# Nanobody variants against a MaoC family dehydratase

The target is a MaoC family dehydratase: MDFSDIGIGMINRQTFFVSEERVRAFAELTGDMNPVHLDEEFAKSTQFGRRIAHGMLVSSFISKVLGRDFPGDGTIYVAQKVRFRRPVFIGDTVVVEVEVTEKNEEKRRLILRTDVINESGEKVIIGEAEVMKP

The starting nanobody, numbered sequentially like the target: ELQLVESGGGLVQAGGSLTVSCAASGRLQDALYVGWSRQAPGKERELVAGIYSSGDIYYADTVKGRFTISRDNAKNTLYLQMNSLKPEDTAMYYCAALVVLSSGRLTRYWGQGTQVTVSG

Co-folded model of the target and the binder:
């Protein structure tokens, strides 16, 4: 999608399945082996009661949406803010929702709201990204 | 409102094959998720296979390598090809879709189900 075709208020939504395989791969790749993500017995003793996905794994789906879906290929990440609002459990489906809130024609930059929502409609992550579309 | 109607269920011998179908009243390619869940008597409904708008395709471990989910966007039909069926696959099979309404609200629609019974 060309930068000129992008307007304020445009929204893109993509769903992701939070599989055990994804969580394990992320843990092994990054070294984040916290047992709250990997050990069901340990997780039973926590406030969550079940294993939870890494907040940063779930946040990484925002990067895939921006880089491949909307604005899409060639998009360059400038900045990302996230706040973790709710846990994401292994087996959950999440929706990444991005919305263009600002557009700078001269610098070819966009500001986007980048939320992640569970199937109940609750925001598990709220965030904002700045990107450049060359 | 999206309507989902399953068909193709029936009685099949263990080791056999069966395809179940789900016809949708609207565009399945616009859904954030389309997929199959199943519920055996006395058990909770479980996710079997799903197609996610991100490009993810999911299969439960118990069906990997035996079941294939597919979607025909021109016909607005979702399929589940089931091979090497086992008695443990006996269940009511439900089609589901997750959509965003014009209000922005996420809504999941379910079909009424089609029974698959695997004997022997």
């Amino acid at each position: 999608m060309d930068f000129s075709d992008i307007g304020i208020g445009m929204i893109n939504r993509q769903t992701f399945f939070v599989s055990e395989e994804r969580v394990r791969a992320f843990a092994e790749l990054t070294g984040d082996m916290n047992p709250v993500h990997l050990d069901e017995e340990f997780a039973k003793s926590t406030q969550f009661g079940r294993r939870i996905a890494h907040g940063m794994l779930v946040s990484s789906f925002i990067s895939k949406v921006l880089g491949r879906d909307f604005p899409g290929d060639g998009t360059i990440y400038v900045a990302q803010k996230v706040r973790f609002r709710r846990p994401v459990f292994i087996g959950d489906t999440v929706v990444v929702e991005v919305e263009v809130t600002e557009k700078n024609e001269e610098k070819r930059r966009l500001i986007l709201r980048t939320d992640v929502i569970n199937e109940s409609g609750e925001k598990v992550i709220i965030g904002e990204a700045e990107v450049m579309k060359p | 409102e999206l309507q989902l109607v399953e068909s193709g269920g029936g009685l099949v011998q263990a080791g056999g094959s069966l395809t179940v179908s789900c016809a949708a009243s609207g565009r399945l390619q616009d859904a954030l998720y389309v997929g199959w869940s199943r519920q055996a008597p006395g058990k909770e409904r479980e996710l079997v296979a799903g197609i996610y708008s991100s490009g993810d395709i999911y299969y439960a471990d118990t069906v990997k390598g035996r079941f294939t989910i597919s979607r025909d966007n021109a016909k607005n039909t979702l399929y589940l090809q089931m091979n090497s069926l086992k008695p443990e696959d006996t269940a009511m099979y439900y089609c589901a879709a997750l959509v965003v309404l014009s209000s922005g609200r996420l809504t999941r629609y379910w079909g009424q189900g089609t029974q698959v019974t695997v004997s022997g």

All structures and binding effects here are computed predictions, not measurements.

## 1. What happens with S to Y at position 54 and R to Q at position 108?

Prediction: Binding is expected to weaken greatly. In the starting design, our first baseline, S54 in CDR2 hydrogen-bonds with target Q14, T15 and K64, while R108 in CDR3 forms a salt bridge with target E119. The variant cannot be placed reliably; tyrosine's bulk or the lost charge could be responsible.

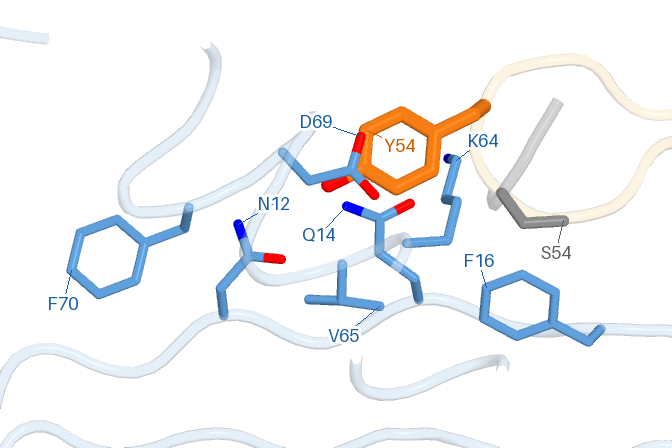
S to Y at position 54 on the baseline pose, with the old side chain gray, the new orange, and target residues including Q14 and K64 blue. Only one of the repeated predictions is pictured each time, with dashes for its possible hydrogen bonds; some don't hold up in repeat predictions, and the text doesn't count them.

## 2. What about Y to H at position 52 and S to D at position 53?

Prediction: These CDR2 replacements are predicted to impair binding severely. Baseline Y52 rests against target T15, F16, F17 and T93, and its neighbor S53 hydrogen-bonds to target T15. No dependable pose emerges, though a charge may be hard to accommodate there.

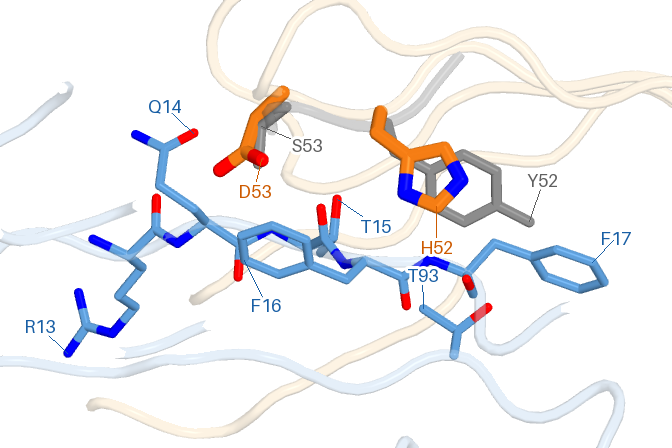
Y to H at position 52 and S to D at position 53, overlaid on the baseline pose near target T15.

## 3. How does Y to H at position 52 fare with S to N at position 53?

Prediction: Modelled binding is again much weaker. The same baseline contacts are at stake, and the pose is uncertain. Asparagine is neutral, so charge alone cannot explain both results. Extra bulk at binder position 53, or the shared histidine, might.

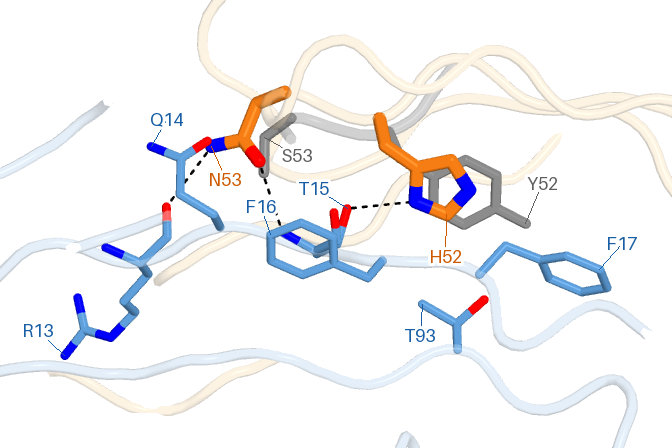
Y to H at position 52 and S to N at position 53, near target T15 and F17.

## 4. What does R to K at position 108 do?

Prediction: Lysine is predicted to strengthen binding greatly, and this variant becomes the baseline. Both side chains are positive and form a salt bridge with target E119. Lysine's compact charged tip may fit better, but the contacts do not explain so large a gain.

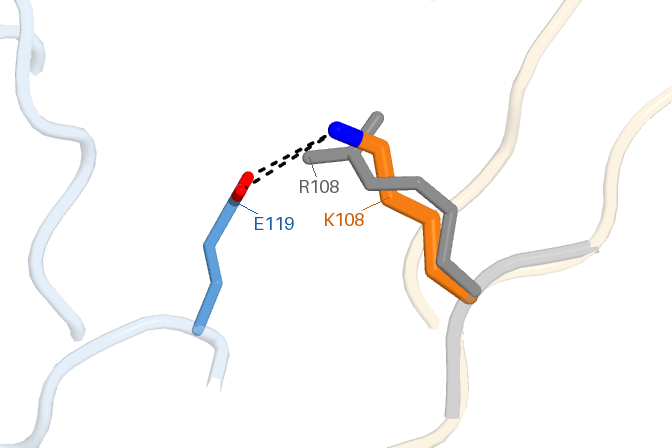
R to K at position 108, beside target E119.

## 5. What follows from S to L at position 53 and D to L at position 56?

Prediction: Computed binding weakens sharply. In the baseline, S53 hydrogen-bonds with target Q14 and T15, and binder D56 forms a salt bridge with target R22. Leucine side chains can do neither, which may be why the variant has no convincing pose.

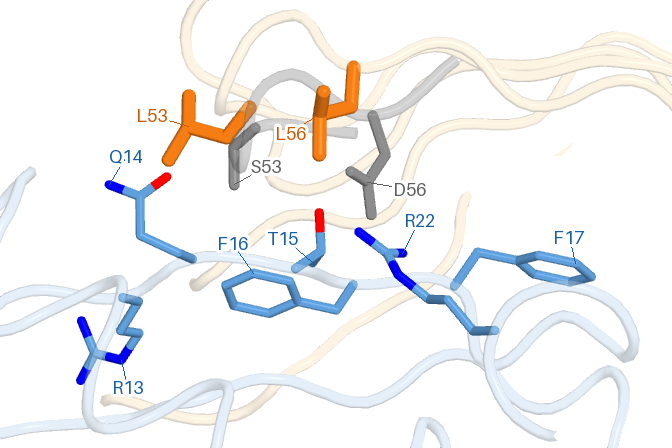
S to L at position 53 and D to L at position 56, overlaid on the baseline pose near target T15 and R22.

## 6. How about L to H at position 32 and D to Y at position 56?

Prediction: The pair is predicted to impair binding heavily. Baseline L32 in CDR1 nestles against target R13, T15 and V95. Histidine is more polar, while tyrosine removes the charge facing target R22. With the placement unresolved, either remains a plausible cause.

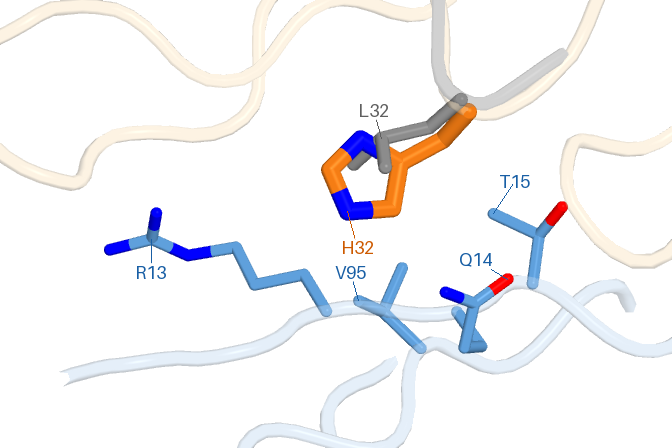
L to H at position 32, overlaid on the baseline pose near target R13, T15 and V95.

## 7. What comes of Y to N at position 33 and Y to I at position 52?

Prediction: Much weaker binding is expected. Binder Y33 only grazes target T15, whereas binder Y52 lies across target T15, F16, F17 and T93. The variant lacks a trustworthy pose, so its contacts offer no explanation.

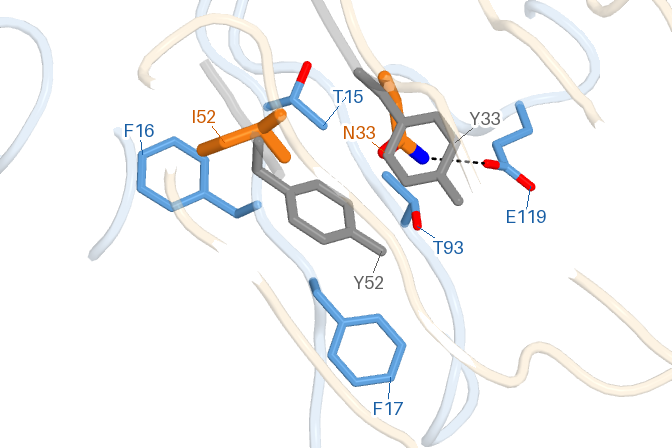
Y to N at position 33 and Y to I at position 52, near target T15, F17 and E119.

## 8. What about Q to E at position 29 and Y to A at position 33?

Prediction: These CDR1 replacements are predicted to improve binding, and both join the baseline. Binder position 29 has no lasting target contact either way, and alanine, like tyrosine, only brushes target T15. Binder Y52 also loses its packing against target F16. None of this accounts for the gain.

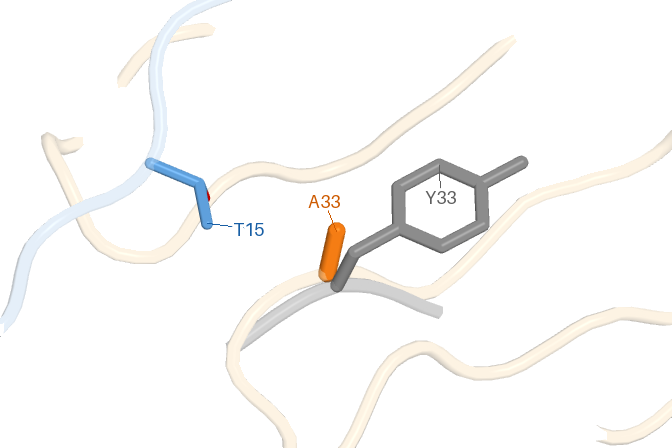
Y to A at position 33, beside target T15.

## 9. How do L to Y at position 32 and Y to N at position 52 fare?

Prediction: Modelled binding weakens greatly. A large ring replaces the leucine against target V95, and a small amide replaces the ring against target F17 and T93. Crowding or misplaced polarity could contribute, but there is no reliable pose to check.

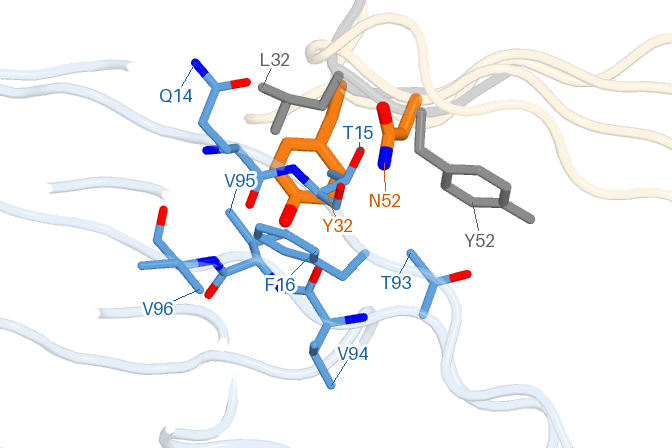
L to Y at position 32 and Y to N at position 52, overlaid on the baseline pose near target T93 and V95.

## 10. What happens with Y to G at position 58 and L to D at position 106?

Prediction: Together they are predicted to impair binding severely. Baseline Y58 leans on target F17, while L106 in CDR3 skims target V95, I117, N118 and E119. The new placement is uncertain; lost packing or repulsion from target E119 may be involved.

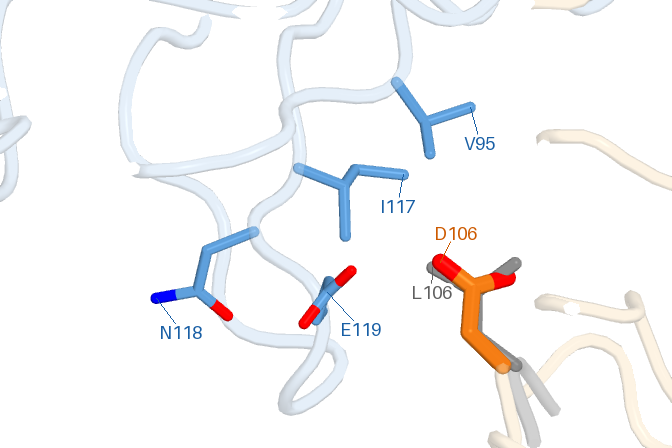
L to D at position 106, overlaid on the baseline pose near target V95 and E119.

## 11. What does V to D at position 100 do?

Prediction: Aspartate is predicted to weaken binding. V100 in CDR3 sits against target R13, but its replacement makes no stable contact despite the opposite charges. This suggests the spot favors nonpolar packing over charge pairing.

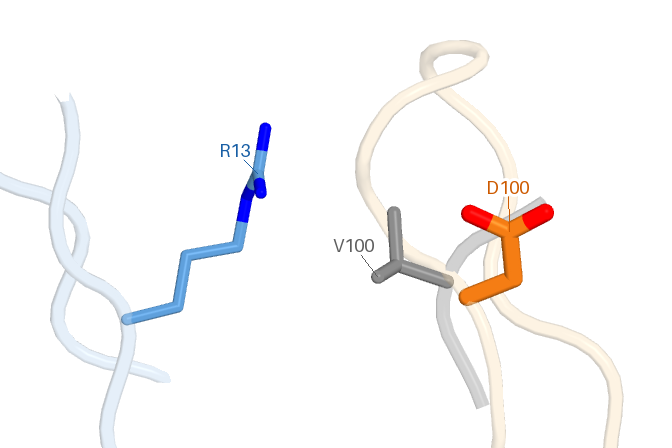
V to D at position 100, beside target R13.

## 12. What about L to I at position 32 and Y to T at position 52?

Prediction: Binding is expected to weaken. Isoleucine keeps the backbone hydrogen bond to target T15 and contact with target V95, but stops packing against target R13 and T15. Threonine misses target T93, and binder S53 loses hydrogen bonds. Branching near the backbone may fit poorly at either position.

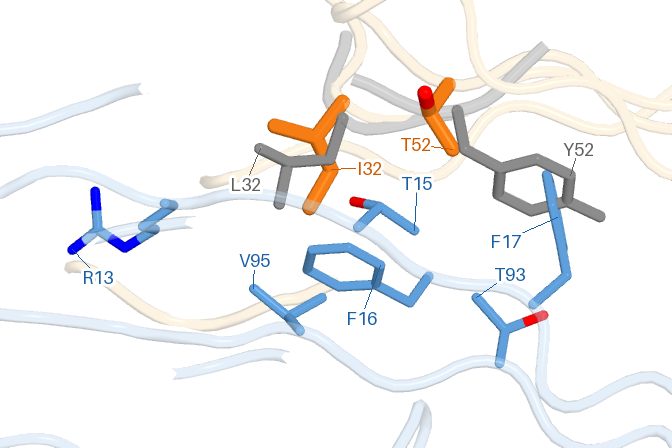
L to I at position 32 and Y to T at position 52, near target T15, T93 and V95.

## 13. What follows from Y to N at position 58 and L to F at position 98?

Prediction: Computed binding holds about level, and the baseline stays. Asparagine still meets target F17. In CDR3, phenylalanine presses against target T15, V95 and E119, which leucine only skimmed. The replacements may each be neutral or may cancel out.

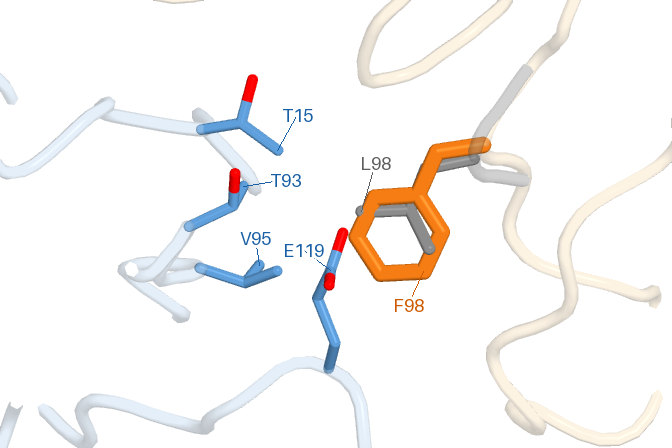
L to F at position 98, near target T15, V95 and E119.

## 14. How does Y to G at position 52 fare?

Prediction: Binding is predicted to be essentially unchanged, so the baseline remains. Tyrosine's packing against target T15, F17 and T93 largely disappears, and CDR2 loses some backbone hydrogen bonds, while binder A33 settles against target T15. The ring appears dispensable in this baseline.

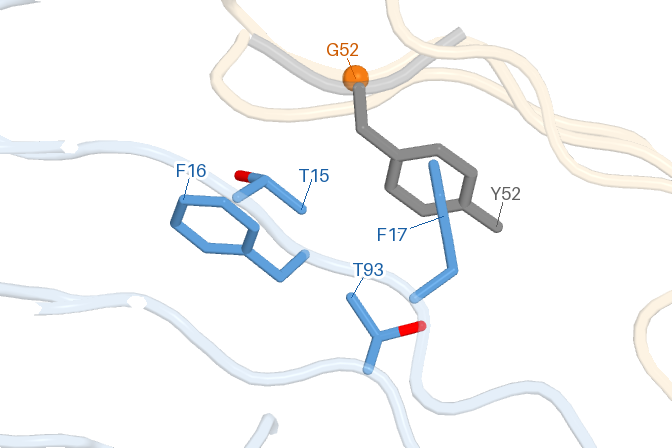
Y to G at position 52, near target T15, F17 and T93.

## 15. What comes of Y to S at position 52 and S to V at position 54?

Prediction: The pair is predicted to impair binding. Binder S52 retains packing only against target T15. Binder V54 loses serine's hydrogen bonds and merely grazes target Q14, K64 and D69. Since removing the ring alone is tolerated, valine is the likelier cause, though it is not tested separately.

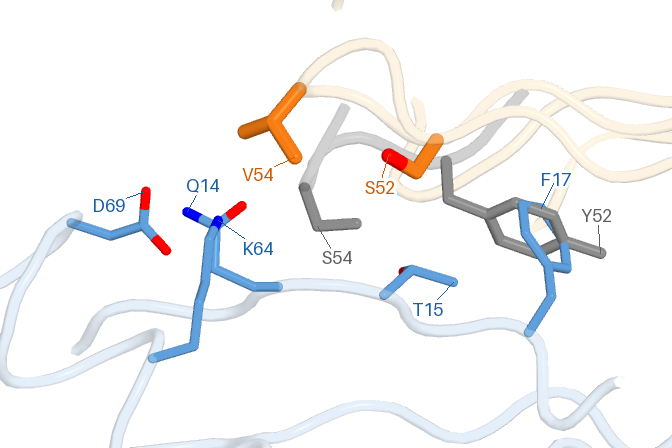
Y to S at position 52 and S to V at position 54 near target T15 and K64, with the baseline overlaid on the new pose.

## 16. How about S to G at position 54 and V to A at position 100?

Prediction: Little change in binding is expected, and neither replacement is kept. Glycine preserves backbone hydrogen bonds with target T15 and K64, and alanine still rests on target R13. Small residues seem sufficient for these contacts.

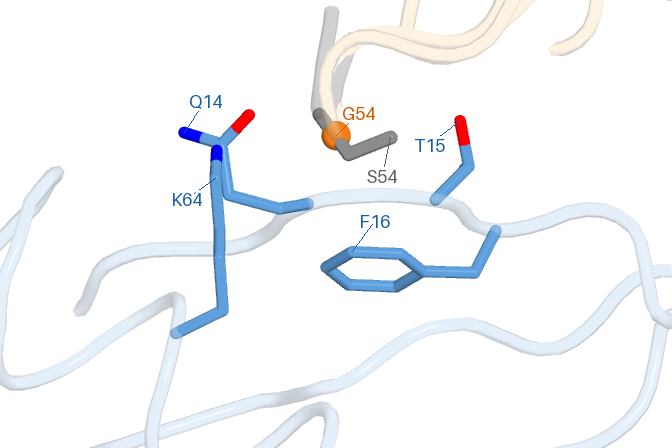
S to G at position 54, near target T15 and K64.

## 17. What happens with Y to F at position 52 and S to G at position 53?

Prediction: These replacements are predicted to strengthen binding, and both are kept. Phenylalanine covers target T15, F17 and T93 as tyrosine did, while glycine bonds backbone to backbone with target T15. Binder S54 trades its contacts with target T15 and F16 for side-chain hydrogen bonds to target K64 and D69. Glycine's flexibility may allow this shift, but neither replacement is isolated.

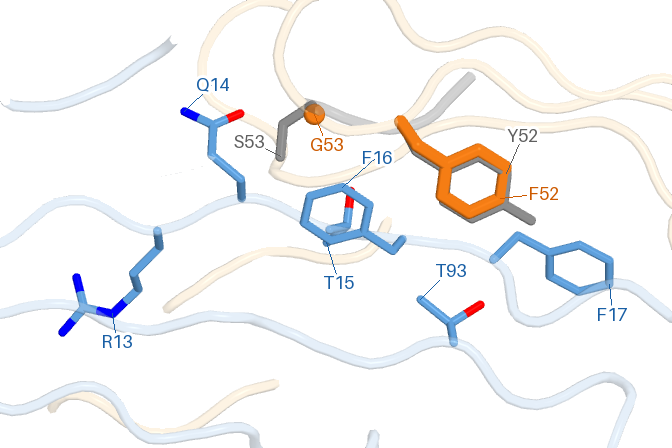
Y to F at position 52 and S to G at position 53, near target T15, F17 and T93.

## What the predictions favor

The best design carries E29, A33, F52, G53 and K108, and is predicted to bind far better than the start: ELQLVESGGGLVQAGGSLTVSCAASGRLEDALAVGWSRQAPGKERELVAGIFGSGDIYYADTVKGRFTISRDNAKNTLYLQMNSLKPEDTAMYYCAALVVLSSGRLTKYWGQGTQVTVSG

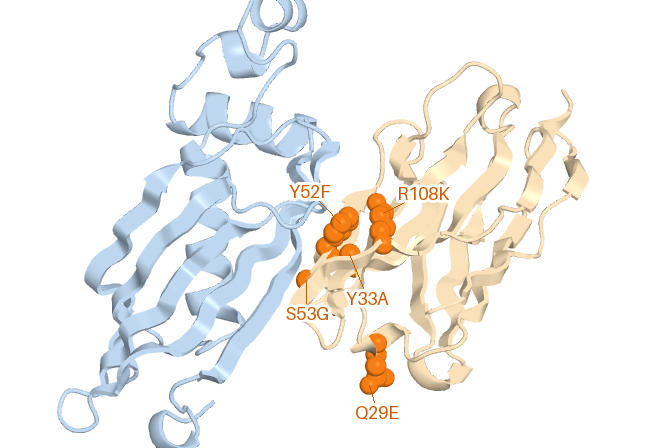
The final complex, with the target pale blue, the binder pale orange and changed side chains as orange spheres.

The predictions favor a binder that hugs the target strand from R13 to F17. Binder positions 53 and 54 hydrogen-bond along it and do best with glycine or serine. Packing comes from binder L32, A33, L47, F52, Y58 and a small nonpolar residue at position 100, although the rings at 52 and 58 appear replaceable in some settings.

Around that core, binder D56 pairs with target R22, the binder's framework K64 with target E21, and binder K108 with target E119. Lysine over arginine at binder position 108 is the only gain traced to a single replacement.

The predictions disfavor aspartate at binder position 100. Paired replacements also suggest avoiding rings at binder position 32, anything larger than serine at 53 or 54, and loss of the negative charge at 56.